Student: This site on a Lactobacillus bacteriocin of the lactococcin 972 family mixes histidines and an arginine with a tyrosine and several glycines. How does an antibody satisfy charged and polar groups while also covering stretches that offer little but backbone?

The target sequence is: MKKSKKLIASLTATCAAVMLSTSPVLAATVYEHGGVWNYGVGKKYVWSYYSHHRLTHKSSVEGKYYSSSGWVSPGTEARASAEKAQHGNKSYFDVE

The starting antibody Fv is: VH: QVQLQQWGAGLLKPSETLSLTCAVYGGSISYYSWSWIRQPPGKGLEWIGEIFYDGTTEYNPSLKSRVTMSVDTSKNQFSLKVSSVTAADTAVYFCARLSWSTLALGVWGKGTTVTVSS VL: QSVLTQPPSASGTPGQRVSISCSGSSSNIGSAAVWWYQQLPGTAPKLLIFDNNQRPSGVPDRFSGSKSGTSASLAISGLRSEDEADYYCAAWDKSVKGTVFGTGTKVTVL

Co-folded model of the target and the binder:
């Protein structure tokens, strides 16, 4: 249940996208938790961009290292990127 | 490219329900937030509320008890109802779309004048 | 209730710089991005500035925005007759859970 997951996750909700090494480039835009999430992996980088006009939010990635935007004010795009790993790249967002 | 066309009854008596519709052309109503804003004659802008394509709403607290918004995805339209109108509801009413690139109301309808007679 | 306060008018001669203040609170400008809208007479508002100081495509660079604490400012440099319009700031207010607009400023070009 979407509401139950949100409540169980306390003040944050995290959505992960797992990138497979067999995909040379993947980029997606989806609408989650009232915001817009643009994430993907290119030739060199994995990224997570998340925006929300009402709620404090954050984006983060796991590539060769973890990278986070930190908490970002409503109306500003949260951006995180890292050099991509061979496998196990992940993109996340959080909403307060 | 996206354009909003709005319509509805422009002349109402007190206690009637204001009903406005906004149609979306050149784009989809899905995956966006849709807003209504009004402007009384000679006065500033007042946010009425917003509705997400999934039906989720946020309403101006001062109007919340009288306002209902809805989305009709099959018609690519969204609508506003304001119950129990008075002369204070006389205004130009605009529909608008939140643009994801700016997180601002980037696309506006041309406005509908609504007059509530005494 | 929650409203952002702007001066009712501002004026300048062509080529001058005009600044418009927008005063809010910690629940709106202090915690969220600020937008500015231009409204030419008889028309719908048009987005002028987003995310405090960013210009959408097509907005000349003589329009600039800034934010400090709970206040914001719009500046128009090189004032032109076509800038004669009403200007509104806006921000999300987390306390009332709604968008609040400024009271509006009429800019007159003398």
């Amino acid at each position: 249940m979407k509401k139950s997951k949100k409540l169980i996750a306390s003040l944050t909700a995290t959505c992960a996208a797992v990138m497979l090494s067999t995909s040379p480039v993947l980029a997606a835009t989806v609408y989650e938790h009232g915001g817009v999430w643009n994430y993907g992996v290119g030739k060199k980088y994995v990224w997570s961009y998340y925006s929300h006009h009402r709620l404090t939010h954050k984006s983060s990635v796991e590539g060769k290292y973890y990278s986070s935007s930190g908490w970002v004010s409503p109306g500003t795009e949260a951006r995180a990127s890292a050099e991509k790993a061979q496998h196990g790249n992940k993109s996340y967002f959080d909403v307060e | 490219q996206v354009q909003l066309q709005q319509w509805g009854a422009g002349l109402l008596k007190p206690s009637e329900t204001l009903s406005l519709t906004c149609a979306v052309y050149g784009g989809s109503i899905s995956y966006y937030s849709w807003s209504w804003i009004r402007q009384p004659p000679g006065k500033g802008l007042e946010w009425i509320g917003e509705i997400f394509y999934d039906g989720t709403t946020e309403y101006n607290p001062s109007l919340k008890s009288r306002v209902t918004m809805s989305v009709d995805t099959s018609k690519n339209q969204f609508s506003l109802k304001v119950s129990s109108v008075t002369a204070a509801d006389t205004a130009v009413y605009f529909c608008a779309r939140l643009s994801w690139s700016t997180l601002a109301l980037g696309v506006w309808g041309k406005g509908t004048t609504v007059t509530v007679s005494s | 209730q929650s409203v952002l306060t702007q001066p009712p008018s501002a004026s300048g001669t062509p080529g001058q710089r005009v600044s418009i203040s927008c005063s809010g609170s910690s629940s709106n400008i202090g915690s969220a991005a600020v937008w500015w809208y231009q409204q030419l007479p008889g028309t719908a508002p048009k987005l002028l500035i987003f995310d405090n100081n960013q210009r959408p495509s097509g907005v000349p660079d003589r329009f600039s925005g800034s934010k400090s604490g709970t206040s914001a400012s719009l500046a128009i440099s090189g004032l032109r007759s076509e800038d004669e319009a009403d200007y509104y700031c806006a921000a999300w207010d987390k306390s009332v859970k709604g968008t609040v607009f400024g009271t509006g400023t009429k800019v007159t070009v003398l």

Tutor: We can compare variants step by step. Every verdict on binding comes from a predicted score for the interface, so outcomes and structures alike are computed, not measured. H: and L: mark the antibody's heavy and light chains, and target residues have no prefix. Numbering is sequential along each chain.

Student: Step 1 makes H:Y31W and H:E58Y. What happens?

Tutor: The prediction is about level, so the start remains the best design so far. Tryptophan at H:31 lies against the target's Tyr31, as tyrosine does. H:Tyr58 still rests on Arg54 but lacks glutamate's salt bridge, which suggests that this bridge is dispensable.

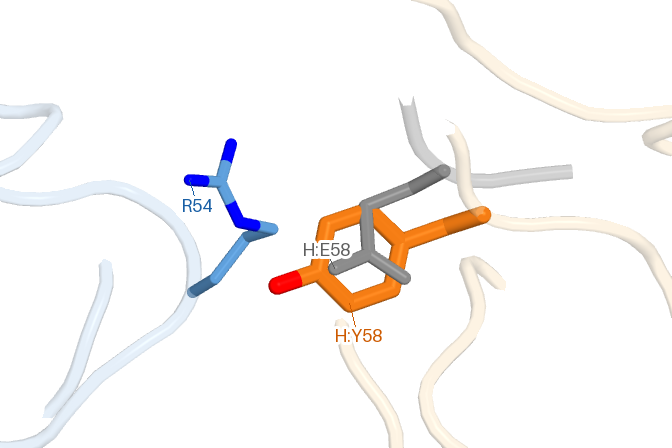
H:E58Y beside Arg54, with the old side chain gray, the new one orange and the target blue. These views use one predicted model apiece and draw its polar contacts as dashes; the text goes by what most predictions agree on, which may be fewer bonds.

Student: What about H:L103P with L:D51S?

Tutor: That is a large predicted loss. In the start, H:Leu103 covers Ser51 and Gly75, and L:Asp51 hydrogen-bonds to Thr76. The variant has no reliable pose, so reasons are inferences: proline may distort CDR-H3, and serine may not reach Thr76.

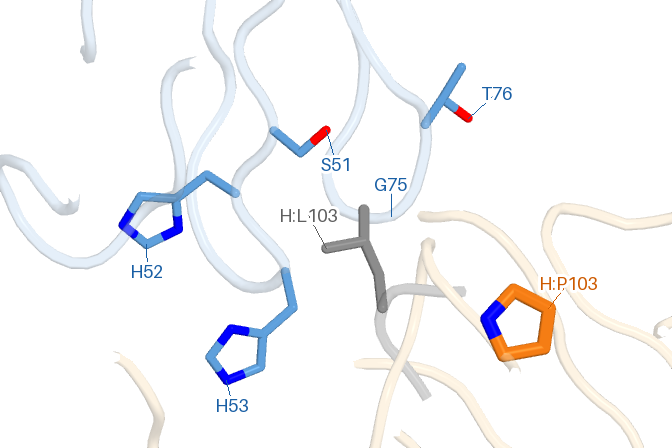
H:L103P overlaid on the earlier pose, with Ser51, His53 and Gly75.

Student: And H:E50D with L:S31H?

Tutor: It is far inferior by the score, and its placement is uncertain. H:Glu50 lies against His53, hydrogen-bonds to it and forms a salt bridge with Arg54. Aspartate keeps the charge but is one carbon shorter, perhaps too short to serve both. L:Ser31 only grazes Ser73 and Pro74, where histidine might be crowded.

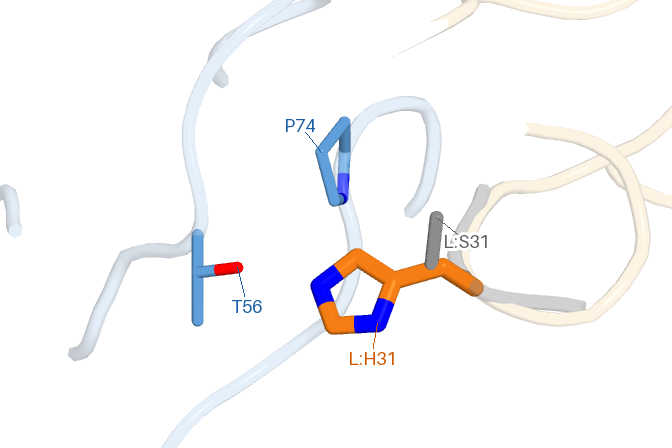
L:S31H overlaid on the earlier pose, with Thr56 and Pro74.

Student: Step 4 combines H:F52R and H:L98D.

Tutor: This is expected to be a much weaker binder. H:Phe52 normally covers Gly34, and H:Leu98 rests on His53. No dependable pose emerges, but both edits put charge where nonpolar groups meet the target, and stripping water from those charges is probably costly.

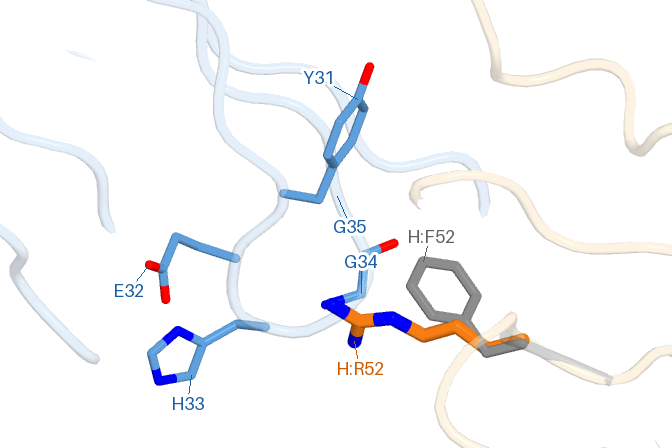
H:F52R overlaid on the earlier pose, with target residues Tyr31 through Gly35.

Student: How do H:S33Y and L:W92E fare?

Tutor: They give a predicted gain and make the new best design so far. H:Ser33 hardly reaches His53, whereas tyrosine lies against Gly34 and His53 and hydrogen-bonds to the Gly34 backbone. Glycine has no side chain, so a ring can approach closely. L:Glu92 trades tryptophan's hydrogen bond to the Arg54 backbone for a salt bridge, touching His53 too, while H:Glu58 loses its own bridge to Arg54. Either edit could be responsible.

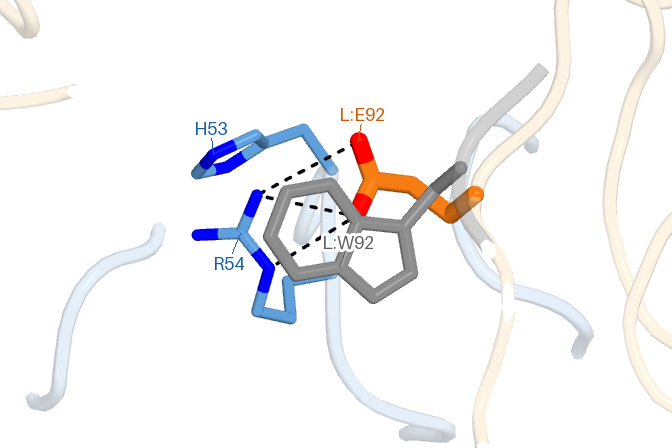
L:W92E with His53 and Arg54.

Student: From there, step 6 makes L:E92W and L:G98A.

Tutor: The result is superior by the score, and both edits carry forward. Tryptophan gives up the salt bridge, lies against Arg54 and regains the backbone hydrogen bond. L:Gly98 skims Arg54, alanine makes no lasting contact, and H:Glu58 stops packing against that arginine. This design differs from the start only by H:S33Y and L:G98A, so its advantage does not need glutamate at L:92.

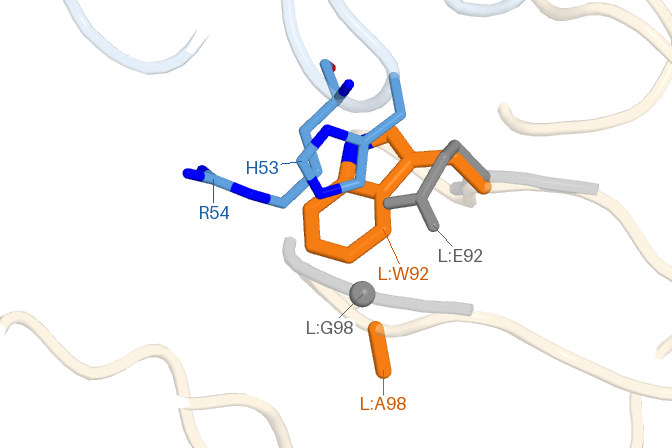
L:E92W and L:G98A with His53 and Arg54.

Student: What follows from H:Y33S and H:W100Q?

Tutor: A large predicted loss. H:Tyr33, which here also hydrogen-bonds to Arg54, becomes a serine with no stable contact. H:Trp100 spans Tyr31, Gly35 and Val36, while glutamine reaches only Val36. Neighboring contacts shift, with H:Phe52 settling on Gly34, but apparently cannot replace the missing rings.

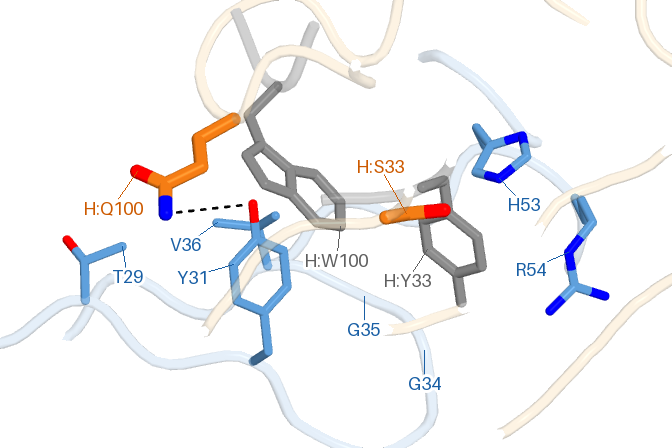
H:W100Q and H:Y33S with Tyr31, Gly34, Gly35, Val36 and His53.

Student: Step 8 pairs H:E50L with L:A32N.

Tutor: It is far inferior by the score, with no trustworthy pose. Leucine can form neither glutamate's hydrogen bond to His53 nor its bridge to Arg54. L:Ala32 sits against Pro74, whose nonpolar ring may suit asparagine less well.

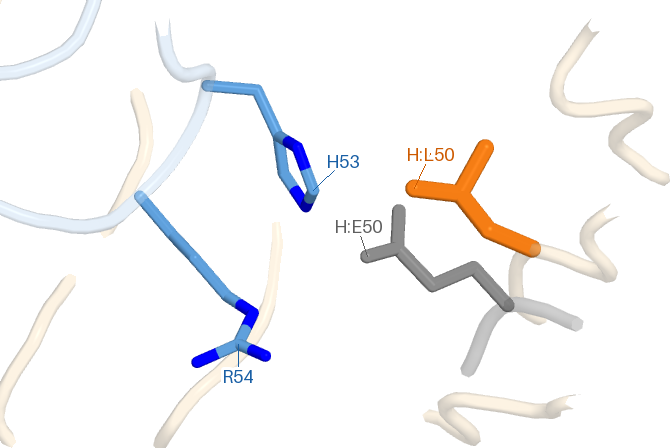
H:E50L with His53 and Arg54.

Student: What about H:E50S and H:L103E?

Tutor: Expect a much weaker binder, though its pose is unresolved. Serine is short and neutral, so it probably leaves His53 and Arg54 without their partner. Glutamate at H:103 brings charge to where leucine covers Ser51 and Gly75, neither of which can neutralize it.

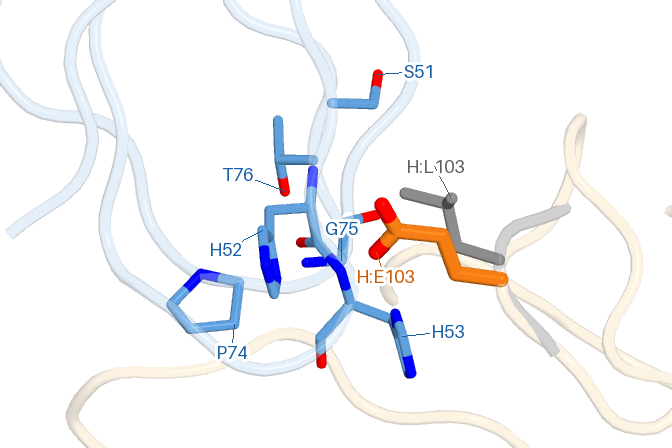
H:L103E overlaid on the earlier pose, with Ser51, His53 and Gly75.

Student: And H:Y33R with H:L98P?

Tutor: The predicted loss is large, and the variant cannot be placed reliably. Arginine replaces the ring over Gly34 and His53 with a positive charge that Arg54 may repel. Proline removes the leucine that meets His53 and may reshape the loop.

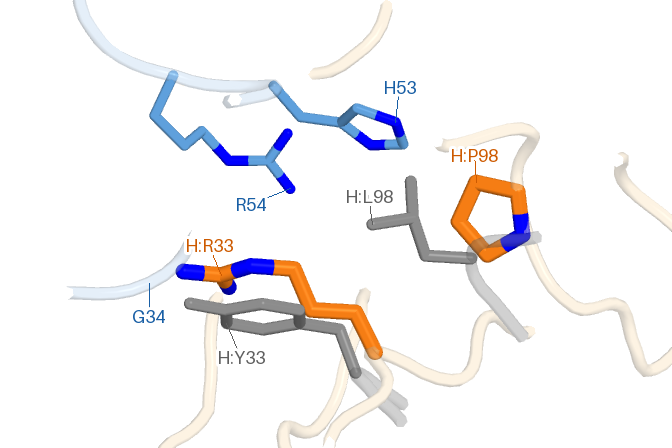
H:Y33R and H:L98P with Gly34, His53 and Arg54.

Student: Step 11 makes L:A33Y and L:D51Y.

Tutor: By the score it is far inferior, and no clear pose results. L:Ala33 sits close against Gly75, its backbone hydrogen-bonded to that of Pro74, while L:Asp51 bonds to Thr76. Bulky tyrosines could push this target loop away.

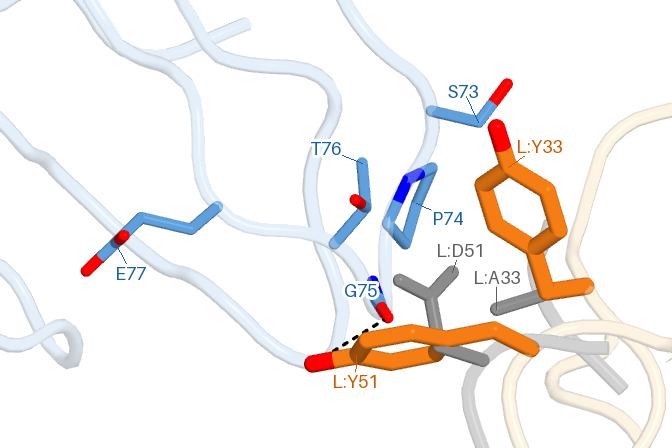
L:A33Y and L:D51Y with target residues Ser73 through Glu77.

Student: How about H:F52Y and H:E58Q?

Tutor: This is expected to be a stronger binder and becomes the best design so far. Either ring at H:52 only brushes Tyr31. H:Glu58 has a salt bridge to Arg54 in the preceding best, whereas glutamine scarcely reaches it. These contacts do not explain the gain.

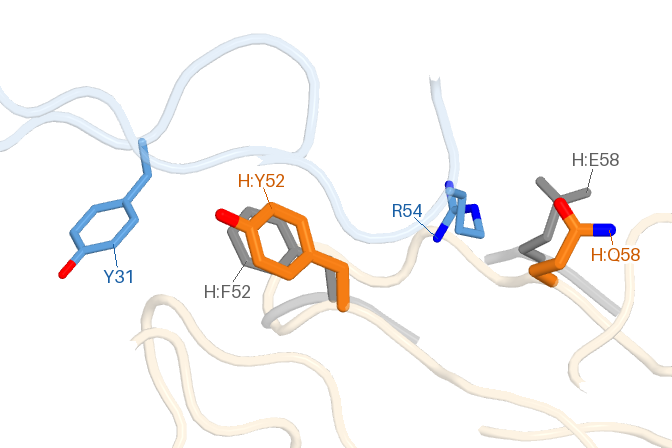
H:E58Q and H:F52Y with Tyr31 and Arg54.

Student: On that design, what do H:Y33L and H:Y52W do?

Tutor: They bring a large predicted loss. Leucine lacks tyrosine's hydrogen bond to Gly34 and keeps only glancing contact with Gly34 and His53. H:Trp52 now lies against Tyr31, and H:Gln58 hydrogen-bonds to Arg54, but these additions seem unable to compensate.

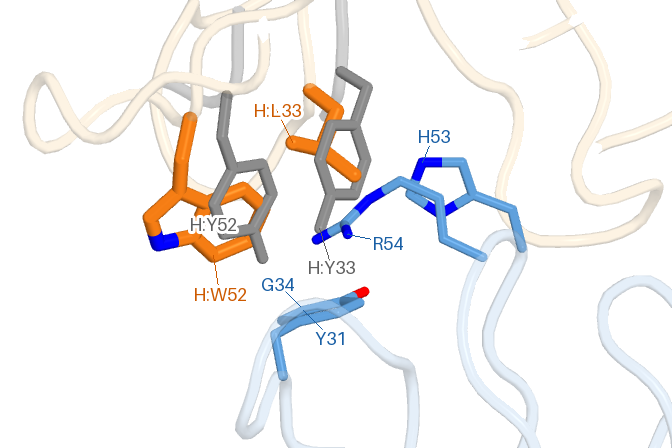
H:Y33L and H:Y52W with Tyr31, Gly34, His53 and Arg54.

Student: Step 14 combines H:Y31F and L:W92R.

Tutor: The pair is far inferior by the score. Phenylalanine keeps the contact with the target's Tyr31. L:Arg92 still touches Arg54, but loses the backbone hydrogen bond and brings like charges together. Repulsion is a plausible cause, though that edit is not tested alone.

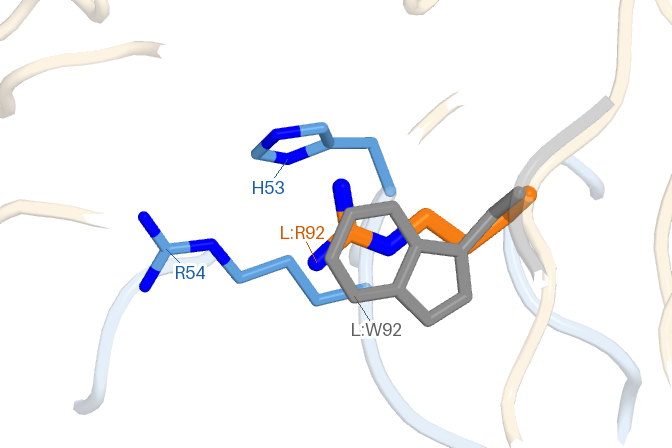
L:W92R with His53 and Arg54.

Student: And H:Y31G with L:A33G?

Tutor: Much weaker binding is predicted. Glycine at H:31 loses hold of the target's Tyr31. L:Gly33 keeps the backbone bond to Pro74 but lacks alanine's contact with Gly75. Lost packing and looser loops may outweigh the new contacts of H:Leu103 with His53 and L:Thr99 with Arg54.

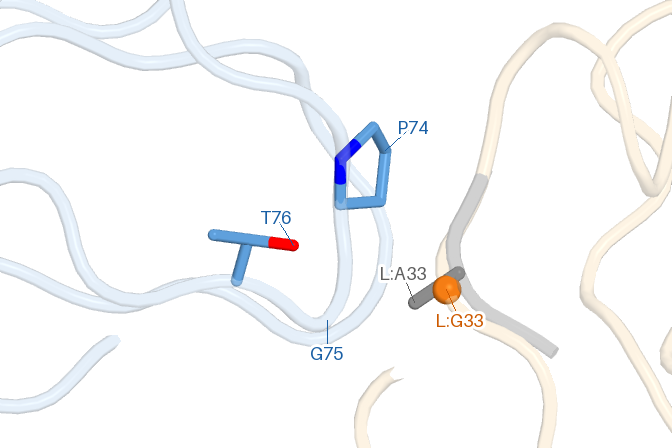
L:A33G with Pro74, Gly75 and Thr76.

Student: What comes of H:Y33Q and H:E50I?

Tutor: A large predicted loss, without a credible pose. Glutamine lacks the flat ring that covers Gly34 and His53, and isoleucine cannot supply glutamate's polar bonds to His53 and Arg54.

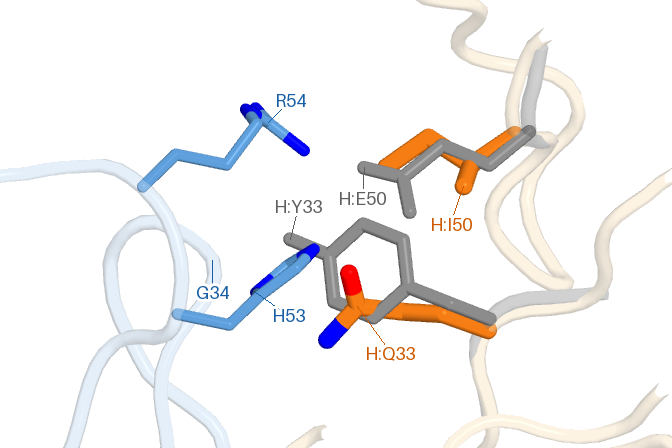
H:Y33Q and H:E50I overlaid on the earlier pose, with Gly34, His53 and Arg54.

Student: Step 17 pairs H:Y33Q with H:E50Q.

Tutor: It too is far inferior by the score to the best design so far, and its pose is uncertain. Glutamine at H:50 has glutamate's length but no charge for Arg54. That may matter, although losing H:Tyr33 could also account for the result.

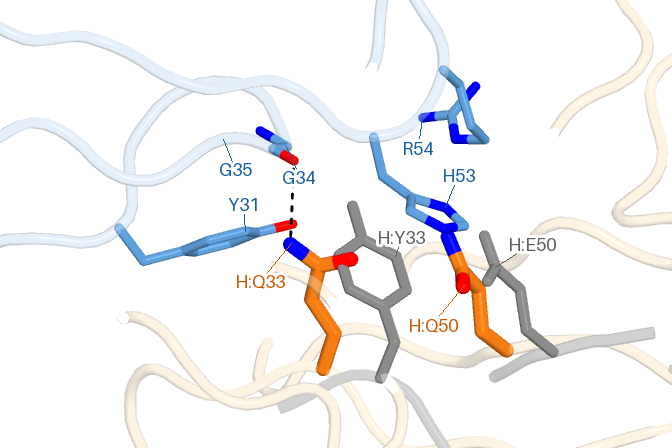
H:Y33Q and H:E50Q with Gly34, His53 and Arg54.

Student: What about H:L98I and L:A32L?

Tutor: The variant is expected to be a much weaker binder. Isoleucine still meets His53, and L:Leu32 presses on Pro74, which alanine only grazes here. Some neighbors gain contacts, but L:Ala33 loses its hydrogen bond to the Pro74 backbone, and L:Trp92 its bond to the Arg54 backbone. The altered shapes may nudge the interface out of alignment.

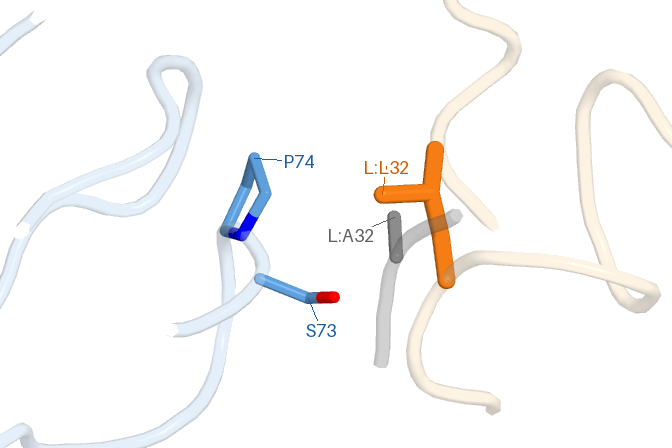
L:A32L with Ser73 and Pro74.

Student: Which design ranks highest overall?

Tutor: The one from step 12, carrying H:S33Y, H:F52Y, H:E58Q and L:G98A. It is far superior to the start by the score, and its interface is predicted with confidence.

Its sequence is: VH: QVQLQQWGAGLLKPSETLSLTCAVYGGSISYYYWSWIRQPPGKGLEWIGEIYYDGTTQYNPSLKSRVTMSVDTSKNQFSLKVSSVTAADTAVYFCARLSWSTLALGVWGKGTTVTVSS VL: QSVLTQPPSASGTPGQRVSISCSGSSSNIGSAAVWWYQQLPGTAPKLLIFDNNQRPSGVPDRFSGSKSGTSASLAISGLRSEDEADYYCAAWDKSVKATVFGTGTKVTVL

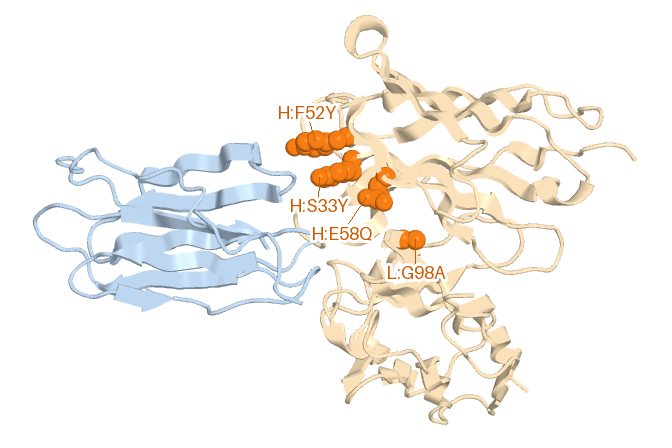
The final complex, with the target pale blue, the binder pale orange and side chains that differ from the start as orange spheres.

Student: So what does this target want from a binder?

Tutor: Because the edits come in pairs, preferences at single positions are inferences. Around His53 and Arg54, the predictions favor glutamate at H:50 for reach and charge, leucine at H:98 for packing, and tryptophan at L:92 for a backbone hydrogen bond. A further acid at H:58 appears unnecessary.

Over the glycine-rich stretch they favor aromatics: H:Tyr33 covering and bonding to Gly34, H:Trp100 across Tyr31, Gly35 and Val36, and a ring at H:31 against the target's Tyr31. Along the loop from Ser73 to Thr76, they favor small residues at L:31 to L:33, allowing hydrogen bonds to Ser73 and Pro74, with L:Ala33 and H:Leu103 against Gly75 and L:Asp51 bonded to Thr76.

They disfavor shortening or neutralizing H:Glu50, removing those rings, placing positive charge beside Arg54, putting proline or charge in place of the CDR-H3 leucines, and adding bulk near Pro74.